The starting design is a nanobody, a single antibody domain, and it binds its target mainly through its second and third loops, CDR2 and CDR3. The target is a YqgE/AlgH family protein from Cytomitobacter. Residues are numbered sequentially along each chain shown, not by an antibody scheme.

Target sequence: MIWYSSSVYSFPNFKNHKSQKGSFLAASPFITNKTLQNAVIVILECNESIVSAVKINQTKLKQEEYCSYPMYDGGLSDHKKILLLHSGDKKLANTNQLTEDIFVTDMDETTQFYPKKYYAVPGCMSWMYEDFMKEVKNSEWIPVMGSSKLVFDTPIIKRWHEAYRSCGIRPELIQREYAIN

Starting design: QVQLVESGGGSVQAGGSLRLSCAASGNTDRLKTMGWFRQGPGKEREGVASINTRFGVTYYTDSVKGRFTISQDNAKNTIYLQMNSLKPEDTAMYFCAGMGVSLLGSTDVDVFDYWGRGTQVTVSS

In silico complex, binder last:
């Protein structure tokens, strides 16, 4: 058995997973890197060359004096690019739809735009496409179900567990396959 | 268990050049991104350059862009930092680092899992 659960849950099969814009993934419970541990990400762009994503469960950043948006660190690079994650009641010409009810808009400091639910996400995570797909196939990132509730209404510290719960998984019960071999 | 060993540090006059080497040994398949970091006197450790080892994609901080070049020789499990046009501000302990995640463009200290002991670079006026 490639993946083994010692209790009720089994790990999803990832052989046929194809990440796309709006896909949600959660860090494996076995990732120990301090910045990536318990991360939940949503894919912004996925093409044959590059995958980019933002983290939705990092701690709040210091509020800038001239920025009215709550800011949460989205990743490890490109911090000059600020994305607003938001609900679909308001849109701009540069708004992109991630899911049925989750949207993203590139912001600058002169834009005033206040949908019903929103927060800013400076920074992002990027991979070469082949590297990202290998990480998913190696179960380092686990496909999960996202929702507007997860992104906007769930406390940050609960999002990782809630993402797994959306798939019927209790991550504390998962046995690491690598340790068996 | 990954071991990273830096070499090539030393003293040089401003405007000079040095080439640092970092040899990796052990479970080097875990080294998907490698990089160079530095810590000057009284300063925090900061990123200098990084490289995705599979595709060779590089990233540099603004202060070294155009002067420093990161490169690799995967047959020898070694990365290099060619440092040209050195300035006194480049004086620091230089560290080799690696991580098991293939993220592009990262020079964040907290993301890197494996560290060498460092090699001193001193640039005199």
């Amino acid at each position: 058995m490639i993946w083994y659960s010692s209790s009720v849950y089994s790990f999803p099969n990832f052989k046929n997973h194809k990440s796309q814009k709006g896909s949600f993934l959660a860090a494996s419970p076995f990732i120990t890197n301090k910045t990536l541990q318990n991360a939940v990400i949503v894919i912004l762009e996925c093409n044959e060359s590059i995958v980019s994503a933002v983290k939705i469960n990092q701690t709040k950043l210091k509020q800038e004096e001239y920025c009215s948006y709550p800011m949460y660190d989205g990743g490890l690079s490109d911090h000059k690019k600020i994305l607003l994650l938001h609900s679909g009641d308001k849109k701009l010409a540069n708004t992109n739809q991630l899911t049925e009810d989750i949207f993203v808009t590139d912001m600058d400091e002169t834009t005033q735009f206040y949908p019903k639910k929103y927060y800013a996400v400076p920074g992002c995570m990027s991979w070469m496409y082949e590297d990202f797909m290998k990480e998913v196939k190696n179960s380092e990132w686990i496909p999960v179900m996202g929702s507007s509730k997860l992104v906007f209404d769930t406390p940050i510290i609960k999002r990782w567990h809630e993402a797994y719960r959306s798939c019927g998984i209790r991550p504390e019960l998962i046995q690491r396959e690598y340790a068996i071999n | 268990q990954v071991q990273l060993v830096e070499s090539g540090g030393g003293s040089v006059q401003a405007g000079g050049s040095l080439r640092l080497s970092c040899a990796a040994s052990g479970n080097t398949d875990r080294l998907k991104t490698m990089g160079w970091f530095r810590q000057g006197p009284g300063k925090e450790r900061e990123g200098v350059a990084s490289i995705n080892t599979r595709f060779g994609v590089t990233y540099y901080t603004d202060s070294v862009k155009g002067r420093f070049t990161i490169s690799q020789d995967n047959a020898k499990n070694t990365i290099y930092l060619q440092m040209n046009s050195l300035k006194p501000e480049d004086t620091a302990m230089y560290f080799c680092a690696g991580m098991g995640v293939s993220l592009l463009g990262s020079t964040d200290v907290d993301v890197f899992d494996y560290w060498g002991r460092g090699t001193q670079v001193t640039v005199s006026s």

Every structure and every binding outcome described here is computed by a model; none has been measured in the laboratory.

In the starting model, the binder's CDR2 faces a target helix. Its Arg54 forms salt bridges with the target's Glu130 and Asp131, though the target's Lys134 is also close by, and its Phe55 rests against Met128, Glu130 and Asp131. CDR3 covers a neighbouring strand and two loops. There, the binder's Leu104 pairs backbone to backbone with the target's Ser126, Leu103 covers Leu76, Met125 and Trp127, and Val111 sits near Asn33, Thr35 and Leu76. Each design below starts from the best sequence so far, called the parent sequence.

The first design combines two mutations, Arg54Pro in CDR2 and Ser106Asn in CDR3. Arg54 holds the salt bridges to the target's Glu130 and Asp131, while Ser106 only grazes Leu76. Following Arg54Pro and Ser106Asn, the modelled binder–target complex shows severely impaired binding, and the parent sequence stays as it is. The model no longer places the binder reliably, so there are no new contacts to read. Proline has no charge to offer the two acids, which probably hurts, but the pair cannot be separated.

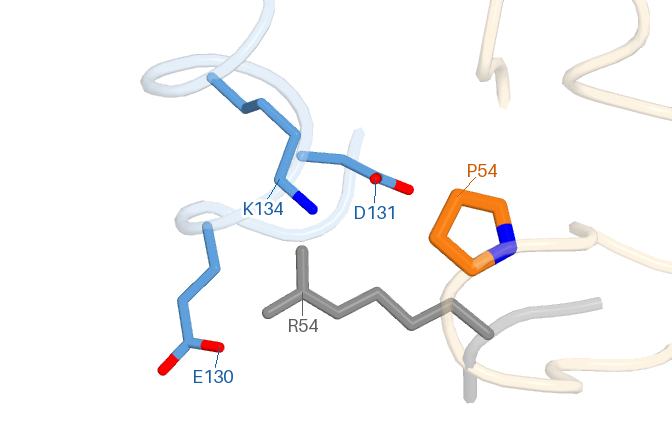
Arg54Pro beside the target's Glu130, Asp131 and Lys134, with the old side chain in gray, the new one in orange and the target's residues in blue. Throughout, dashed lines are the polar contacts of just the one model drawn; the text counts only contacts that most of the models share.

The next design carries Leu104Ile, in the middle of CDR3. Leu104 pairs with the backbone of the target's Ser126 and lies against Ser126, Trp127 and Met128. In the event of Leu104Ile, affinity for the target will probably increase, and the mutation joins the parent sequence. Isoleucine keeps every one of those contacts. Nearby, the side chain of Ser106 now hydrogen-bonds to the backbone of the target's Leu76, while Val111 loses its contact with Thr35. That new bond may help, but the contacts at position 104 itself do not explain the gain.

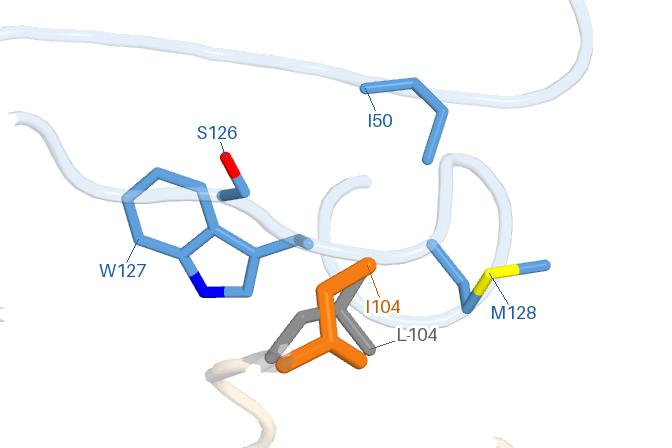
Leu104Ile beside the target's Ile50, Ser126, Trp127 and Met128.

Ser106Thr follows, at the CDR3 position whose side chain now bonds to the backbone of the target's Leu76. As far as binding the target goes, Ser106Thr is predicted to be strongly beneficial, and it is carried forward. Threonine keeps serine's hydroxyl and adds a methyl group, yet this model shows no steady contact between it and the target. The contacts therefore leave the large gain unexplained.

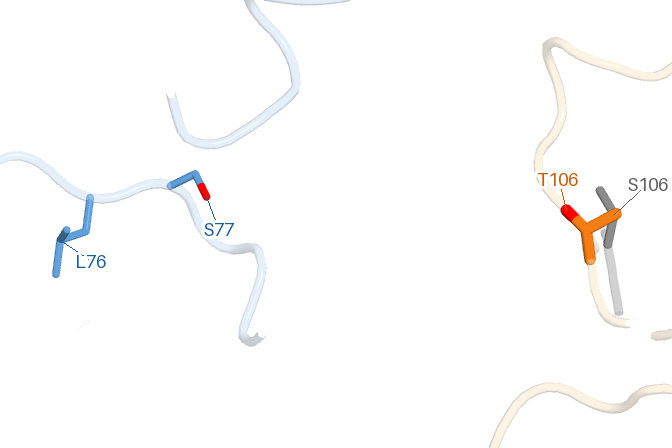
Ser106Thr beside the target's Leu76 and Ser77.

Phe55Leu turns to the tip of CDR2, where the phenylalanine ring covers the target's Met128, Glu130 and Asp131. The Phe55Leu variant is built from the parent sequence; toward the target, it is predicted to be much the weaker binder, and it is set aside. Leucine still reaches Met128 but loses both acidic residues. A smaller side chain without a ring probably covers too little of this surface.

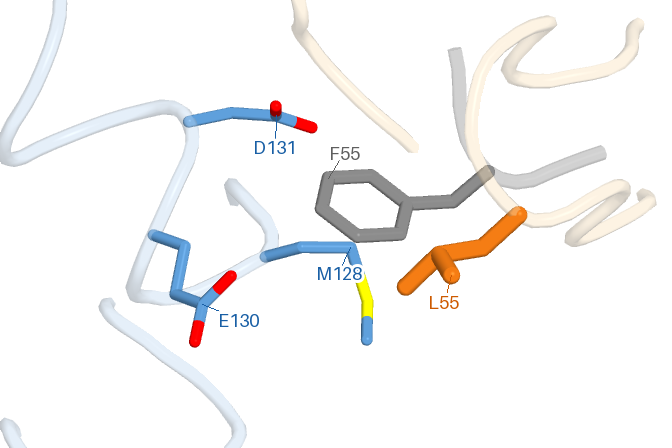
Phe55Leu beside the target's Met128, Glu130 and Asp131.

Two CDR3 mutations come together next, Met99Ser and Leu103Ile. Met99 makes only slight contact with the target's Asn33, whereas Leu103 rests against Met125 and Trp127. Predicted binding strength for the Met99Ser and Leu103Ile variant seems about level with the parent sequence, which is kept. Ser99 still grazes Asn33, and Ile103 adds Leu36 to its contacts. Around them, the binder's Val101, Asp110 and Val111 gain contacts with Asn33, Lys34 and Thr35 respectively, while Ser102 loses its backbone hydrogen bond to Glu135 and Asp113 its packing against Asn33. These gains and losses may simply offset one another.

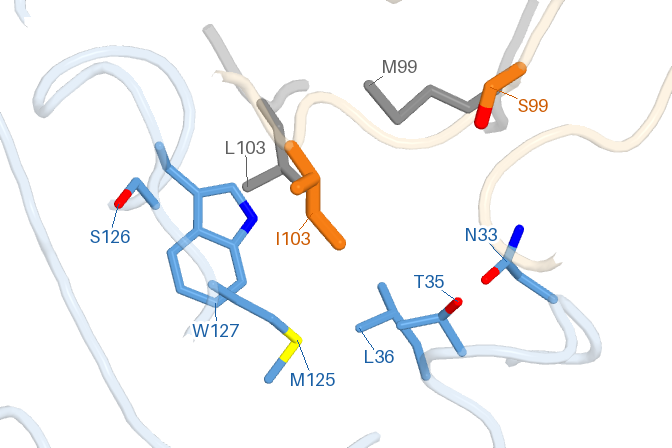
Met99Ser and Leu103Ile beside the target's Asn33, Thr35, Leu36, Met125, Ser126 and Trp127.

Ser102Ile changes a small CDR3 residue that sits against the target's Asp131 and hydrogen-bonds to Glu135 through both its backbone and its side chain. Following Ser102Ile, the modelled complex shows severely impaired binding, and serine stays. The binder's placement becomes unreliable, so its new contacts cannot be trusted. Isoleucine cannot make the side-chain hydrogen bond, and a greasy group is probably a poor neighbour for two acids.

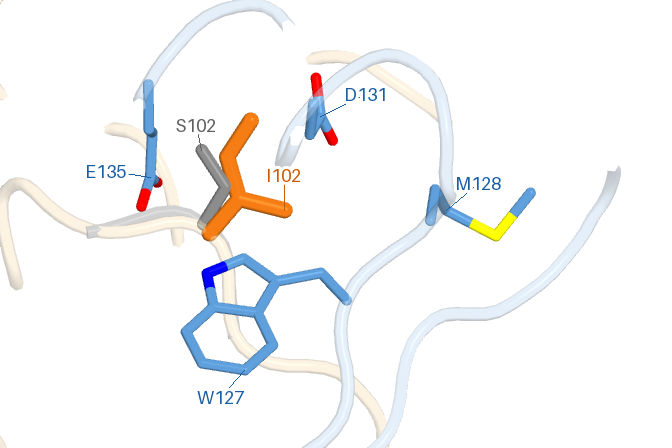
Ser102Ile, laid onto the earlier design's pose, beside the target's Trp127, Met128, Asp131 and Glu135.

Val111Asn lies near the end of CDR3. Val111 hydrogen-bonds to the target's Asn33 through its backbone and rests its side chain against Thr35. In the event of Val111Asn, affinity for the target will probably decrease, so valine remains. The backbone bond survives, and the asparagine forms a hydrogen bond with Thr35 in place of the old packing. The likely lesson is that a polar contact does not repay the loss of a greasy one here.

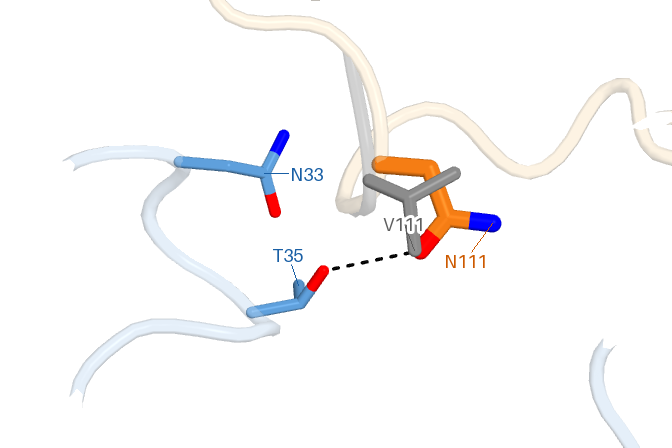
Val111Asn beside the target's Asn33 and Thr35.

The following design pairs Phe55Trp in CDR2 with Ser102Gln in CDR3. Phe55 covers the target's Met128, Glu130 and Asp131; Ser102 touches Asp131 and is bonded to Glu135. As far as binding the target goes, Phe55Trp with Ser102Gln is predicted to be strongly detrimental, and neither mutation is kept. Trp55 holds all the old contacts and adds a hydrogen bond to Asp131. Gln102 keeps its backbone bond to Glu135 but loses the side-chain one, and Leu103 gains contact with Leu76. The lost bond may matter, though it seems too small to explain the whole drop, and the two mutations are not separated.

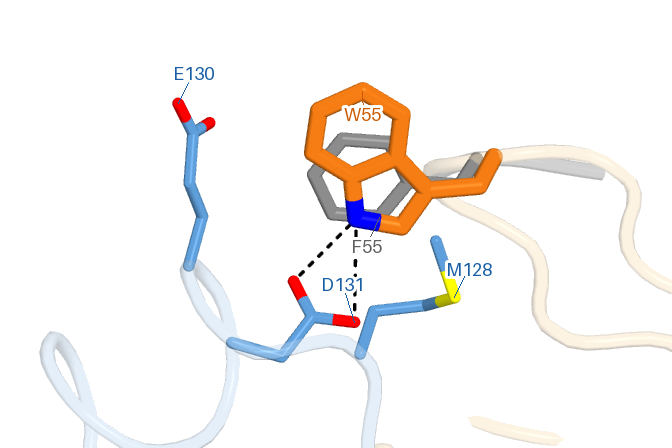
Phe55Trp beside the target's Met128, Glu130 and Asp131.

Met99His returns to the start of CDR3, where the methionine only brushes the target's Asn33. The Met99His variant is built from the parent sequence; toward the target, it is predicted to be much the weaker binder, and methionine stays. Histidine makes no steady contact, and the binder's Asp113 no longer packs against Asn33. Such small losses do not account for so large a drop.

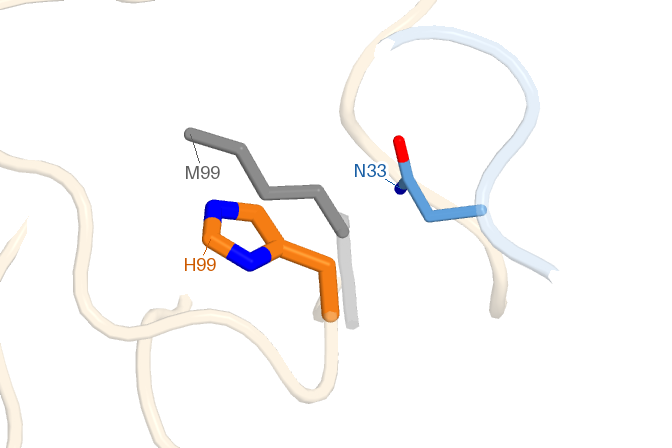
Met99His beside the target's Asn33.

Val101Arg places a long, positively charged side chain in CDR3 where the valine rests on the target's Leu36. Predicted binding strength for the Val101Arg variant seems far lower than for the parent sequence, which is retained. On paper the arginine does well: it still covers Leu36 and forms a salt bridge with the target's Glu140, and Val111 also reaches Leu36. Only Asp113's packing against Asn33 disappears. The contacts do not explain this result, a reminder that an added salt bridge does not guarantee a better prediction.

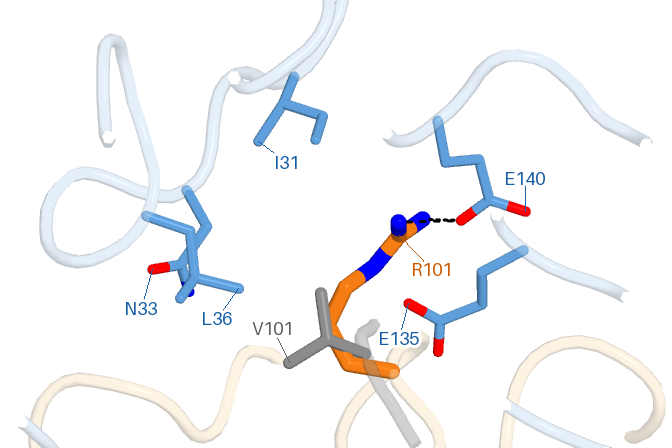
Val101Arg beside the target's Ile31, Asn33, Leu36, Glu135 and Glu140.

Another design joins Thr53Arg in CDR2 with Gly100Ser in CDR3. Neither Thr53 nor Gly100 has a steady contact with the target. Following Thr53Arg and Gly100Ser, the modelled complex shows improved binding, and both mutations enter the parent sequence. Arg53 still makes no steady contact, and Ser100 only grazes the target's Asn33. Elsewhere, the binder's Asp108 comes near the target's Asp73, a pairing of like charges that should not help. The contacts leave the gain unexplained, and it belongs to the pair, not to either mutation alone.

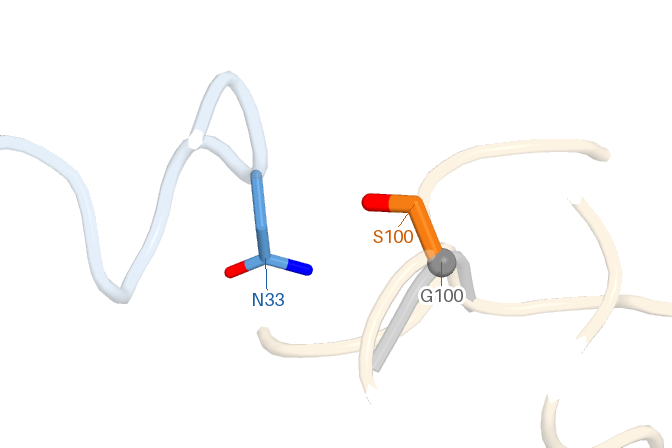
Gly100Ser beside the target's Asn33.

Arg54Tyr and Val101Asn are tried together. Arg54 forms the salt bridges to the target's Glu130 and Asp131, and Val101 rests against Asn33 and Leu36. In the event of Arg54Tyr with Val101Asn, affinity for the target will probably fall sharply, so both are dropped. Tyr54 makes only light contact with the helix, and Asn101 keeps Leu36 but loses Asn33. Leu103 gains Met125, and Asp108 moves away from Asp73. Losing the charge pairing probably costs most, although the design cannot prove it.

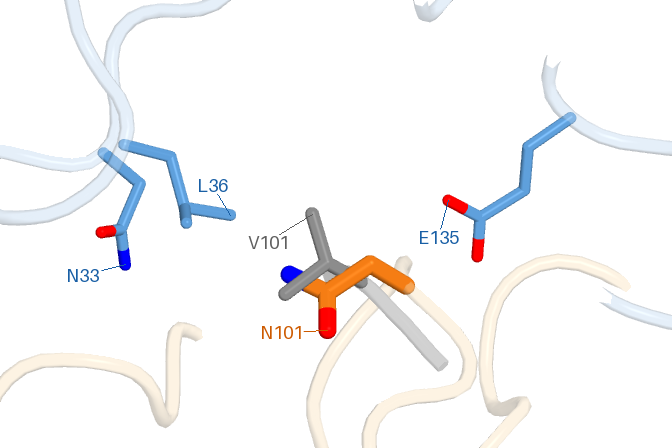
Val101Asn beside the target's Asn33, Leu36 and Glu135.

Ser100Thr and Ile104Thr also arrive as a pair. Ser100 grazes the target's Asn33, while Ile104 pairs with Ser126 and covers Ser126, Trp127 and Met128. As far as binding the target goes, Ser100Thr with Ile104Thr is predicted to be detrimental, and the parent sequence is unchanged. Thr100 behaves much as serine does, and Leu103 gains Met125. Thr104 keeps the backbone pairing but loses the side-chain packing, which is the likelier cause, since threonine is more polar than isoleucine.

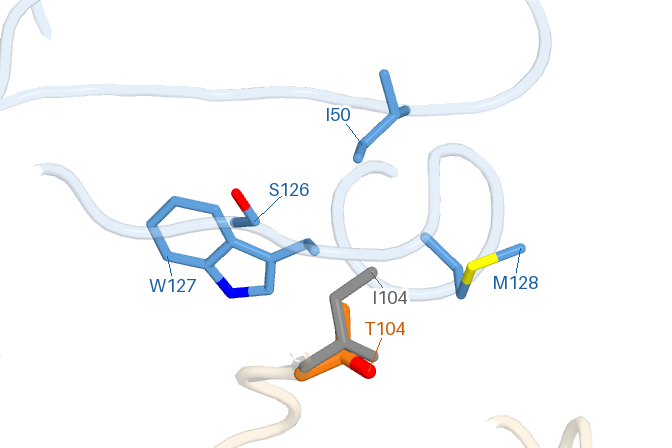
Ile104Thr beside the target's Ile50, Ser126, Trp127 and Met128.

Ile104Val comes with Thr106Trp. Ile104 has the contacts just described; the side chain of Thr106 now hydrogen-bonds to the backbone of the target's Leu76 and packs against that residue. The variant with Ile104Val and Thr106Trp is built from the parent sequence; toward the target, it is predicted to be much the weaker binder, and it goes no further. Val104 keeps the backbone pairing but no longer reaches Met128. Trp106 loses the hydrogen bond and only skims Leu76, Ser77 and Asp78, while Asp108 loses its contact with Leu76 and its closeness to Asp73. The bulky tryptophan probably fits poorly, but valine may contribute.

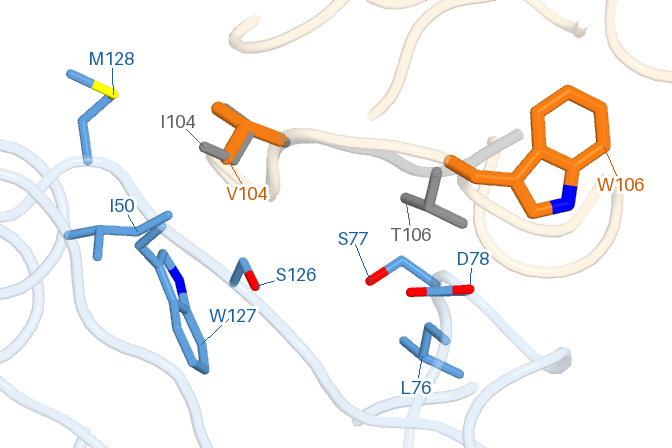
Ile104Val and Thr106Trp beside the target's Ile50, Leu76, Ser77, Asp78, Ser126, Trp127 and Met128.

Asp110Ser removes a charge from CDR3 at a position that hydrogen-bonds to the target's Thr35 through its backbone. Predicted binding strength for the Asp110Ser variant seems about level with the parent sequence, so aspartate stays. Serine makes the same backbone bond, Leu103 gains Met125, and Val111 loses Thr35. Since the bond does not come from the side chain, the swap probably matters little.

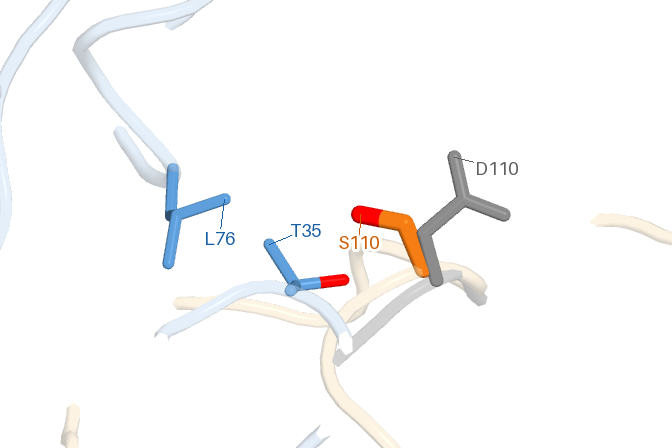
Asp110Ser beside the target's Thr35 and Leu76.

Phe55Tyr revisits the CDR2 ring that covers the target's Met128, Glu130 and Asp131. Following Phe55Tyr, the modelled complex shows about unchanged binding, and phenylalanine is kept. Tyrosine still covers Met128 and Asp131 but not Glu130. Arg54 also loses its salt bridge with Glu130, and Asp108 moves away from Asp73. Keeping an aromatic ring probably preserves most of what this position offers.

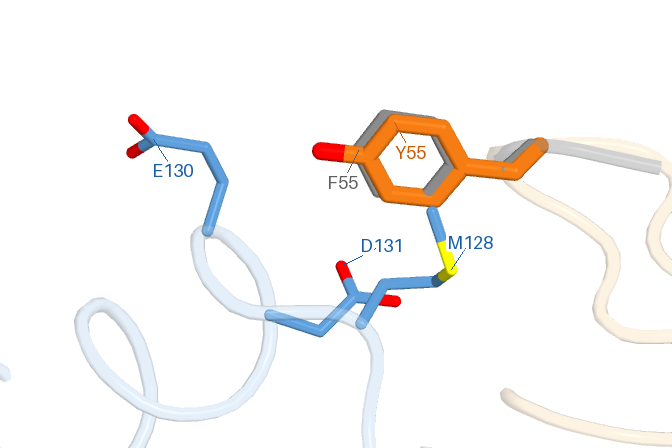
Phe55Tyr beside the target's Met128, Glu130 and Asp131.

The best design overall is therefore the parent sequence that carries Leu104Ile, Ser106Thr, Thr53Arg and Gly100Ser. It is predicted to bind far better than the starting design.

Final design: QVQLVESGGGSVQAGGSLRLSCAASGNTDRLKTMGWFRQGPGKEREGVASINRRFGVTYYTDSVKGRFTISQDNAKNTIYLQMNSLKPEDTAMYFCAGMSVSLIGTTDVDVFDYWGRGTQVTVSS

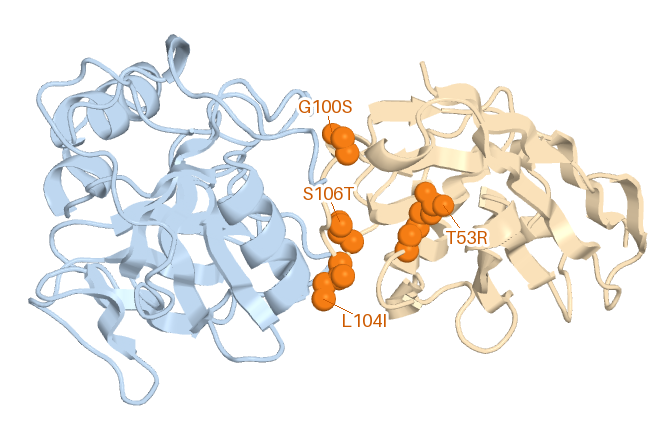
The whole final complex, with the target in pale blue, the binder in pale orange and the side chains that differ from the start as orange spheres.

For this target, the predictions favor a binder that meets the acidic helix with a positive charge and an aromatic ring. Arginine at 54 pairs with the target's Glu130 and Asp131; both replacements fare far worse, though each came with a second mutation. At 55, phenylalanine or tyrosine serves, leucine does not, and tryptophan remains unsettled because it was tried only alongside Ser102Gln. Position 102 favors a small serine that can bond to Glu135, and a greasy isoleucine there is best avoided.

Along the strand and loops, position 104 favors a greasy side chain over the target's Trp127 and Met128, with isoleucine ahead of leucine. Position 106 favors threonine over serine, and a bulky tryptophan looks risky. Valine is the better choice at 111 than asparagine, and at 101 than arginine. At 99, histidine is best avoided, even though methionine touches little, while position 110 tolerates the loss of its charge. The benefit of Arg53 and Ser100 is predicted only for the two together. Several of the largest predicted changes have no clear cause in the contacts, so a promising new bond is a reason to test a mutation, not to assume that it helps.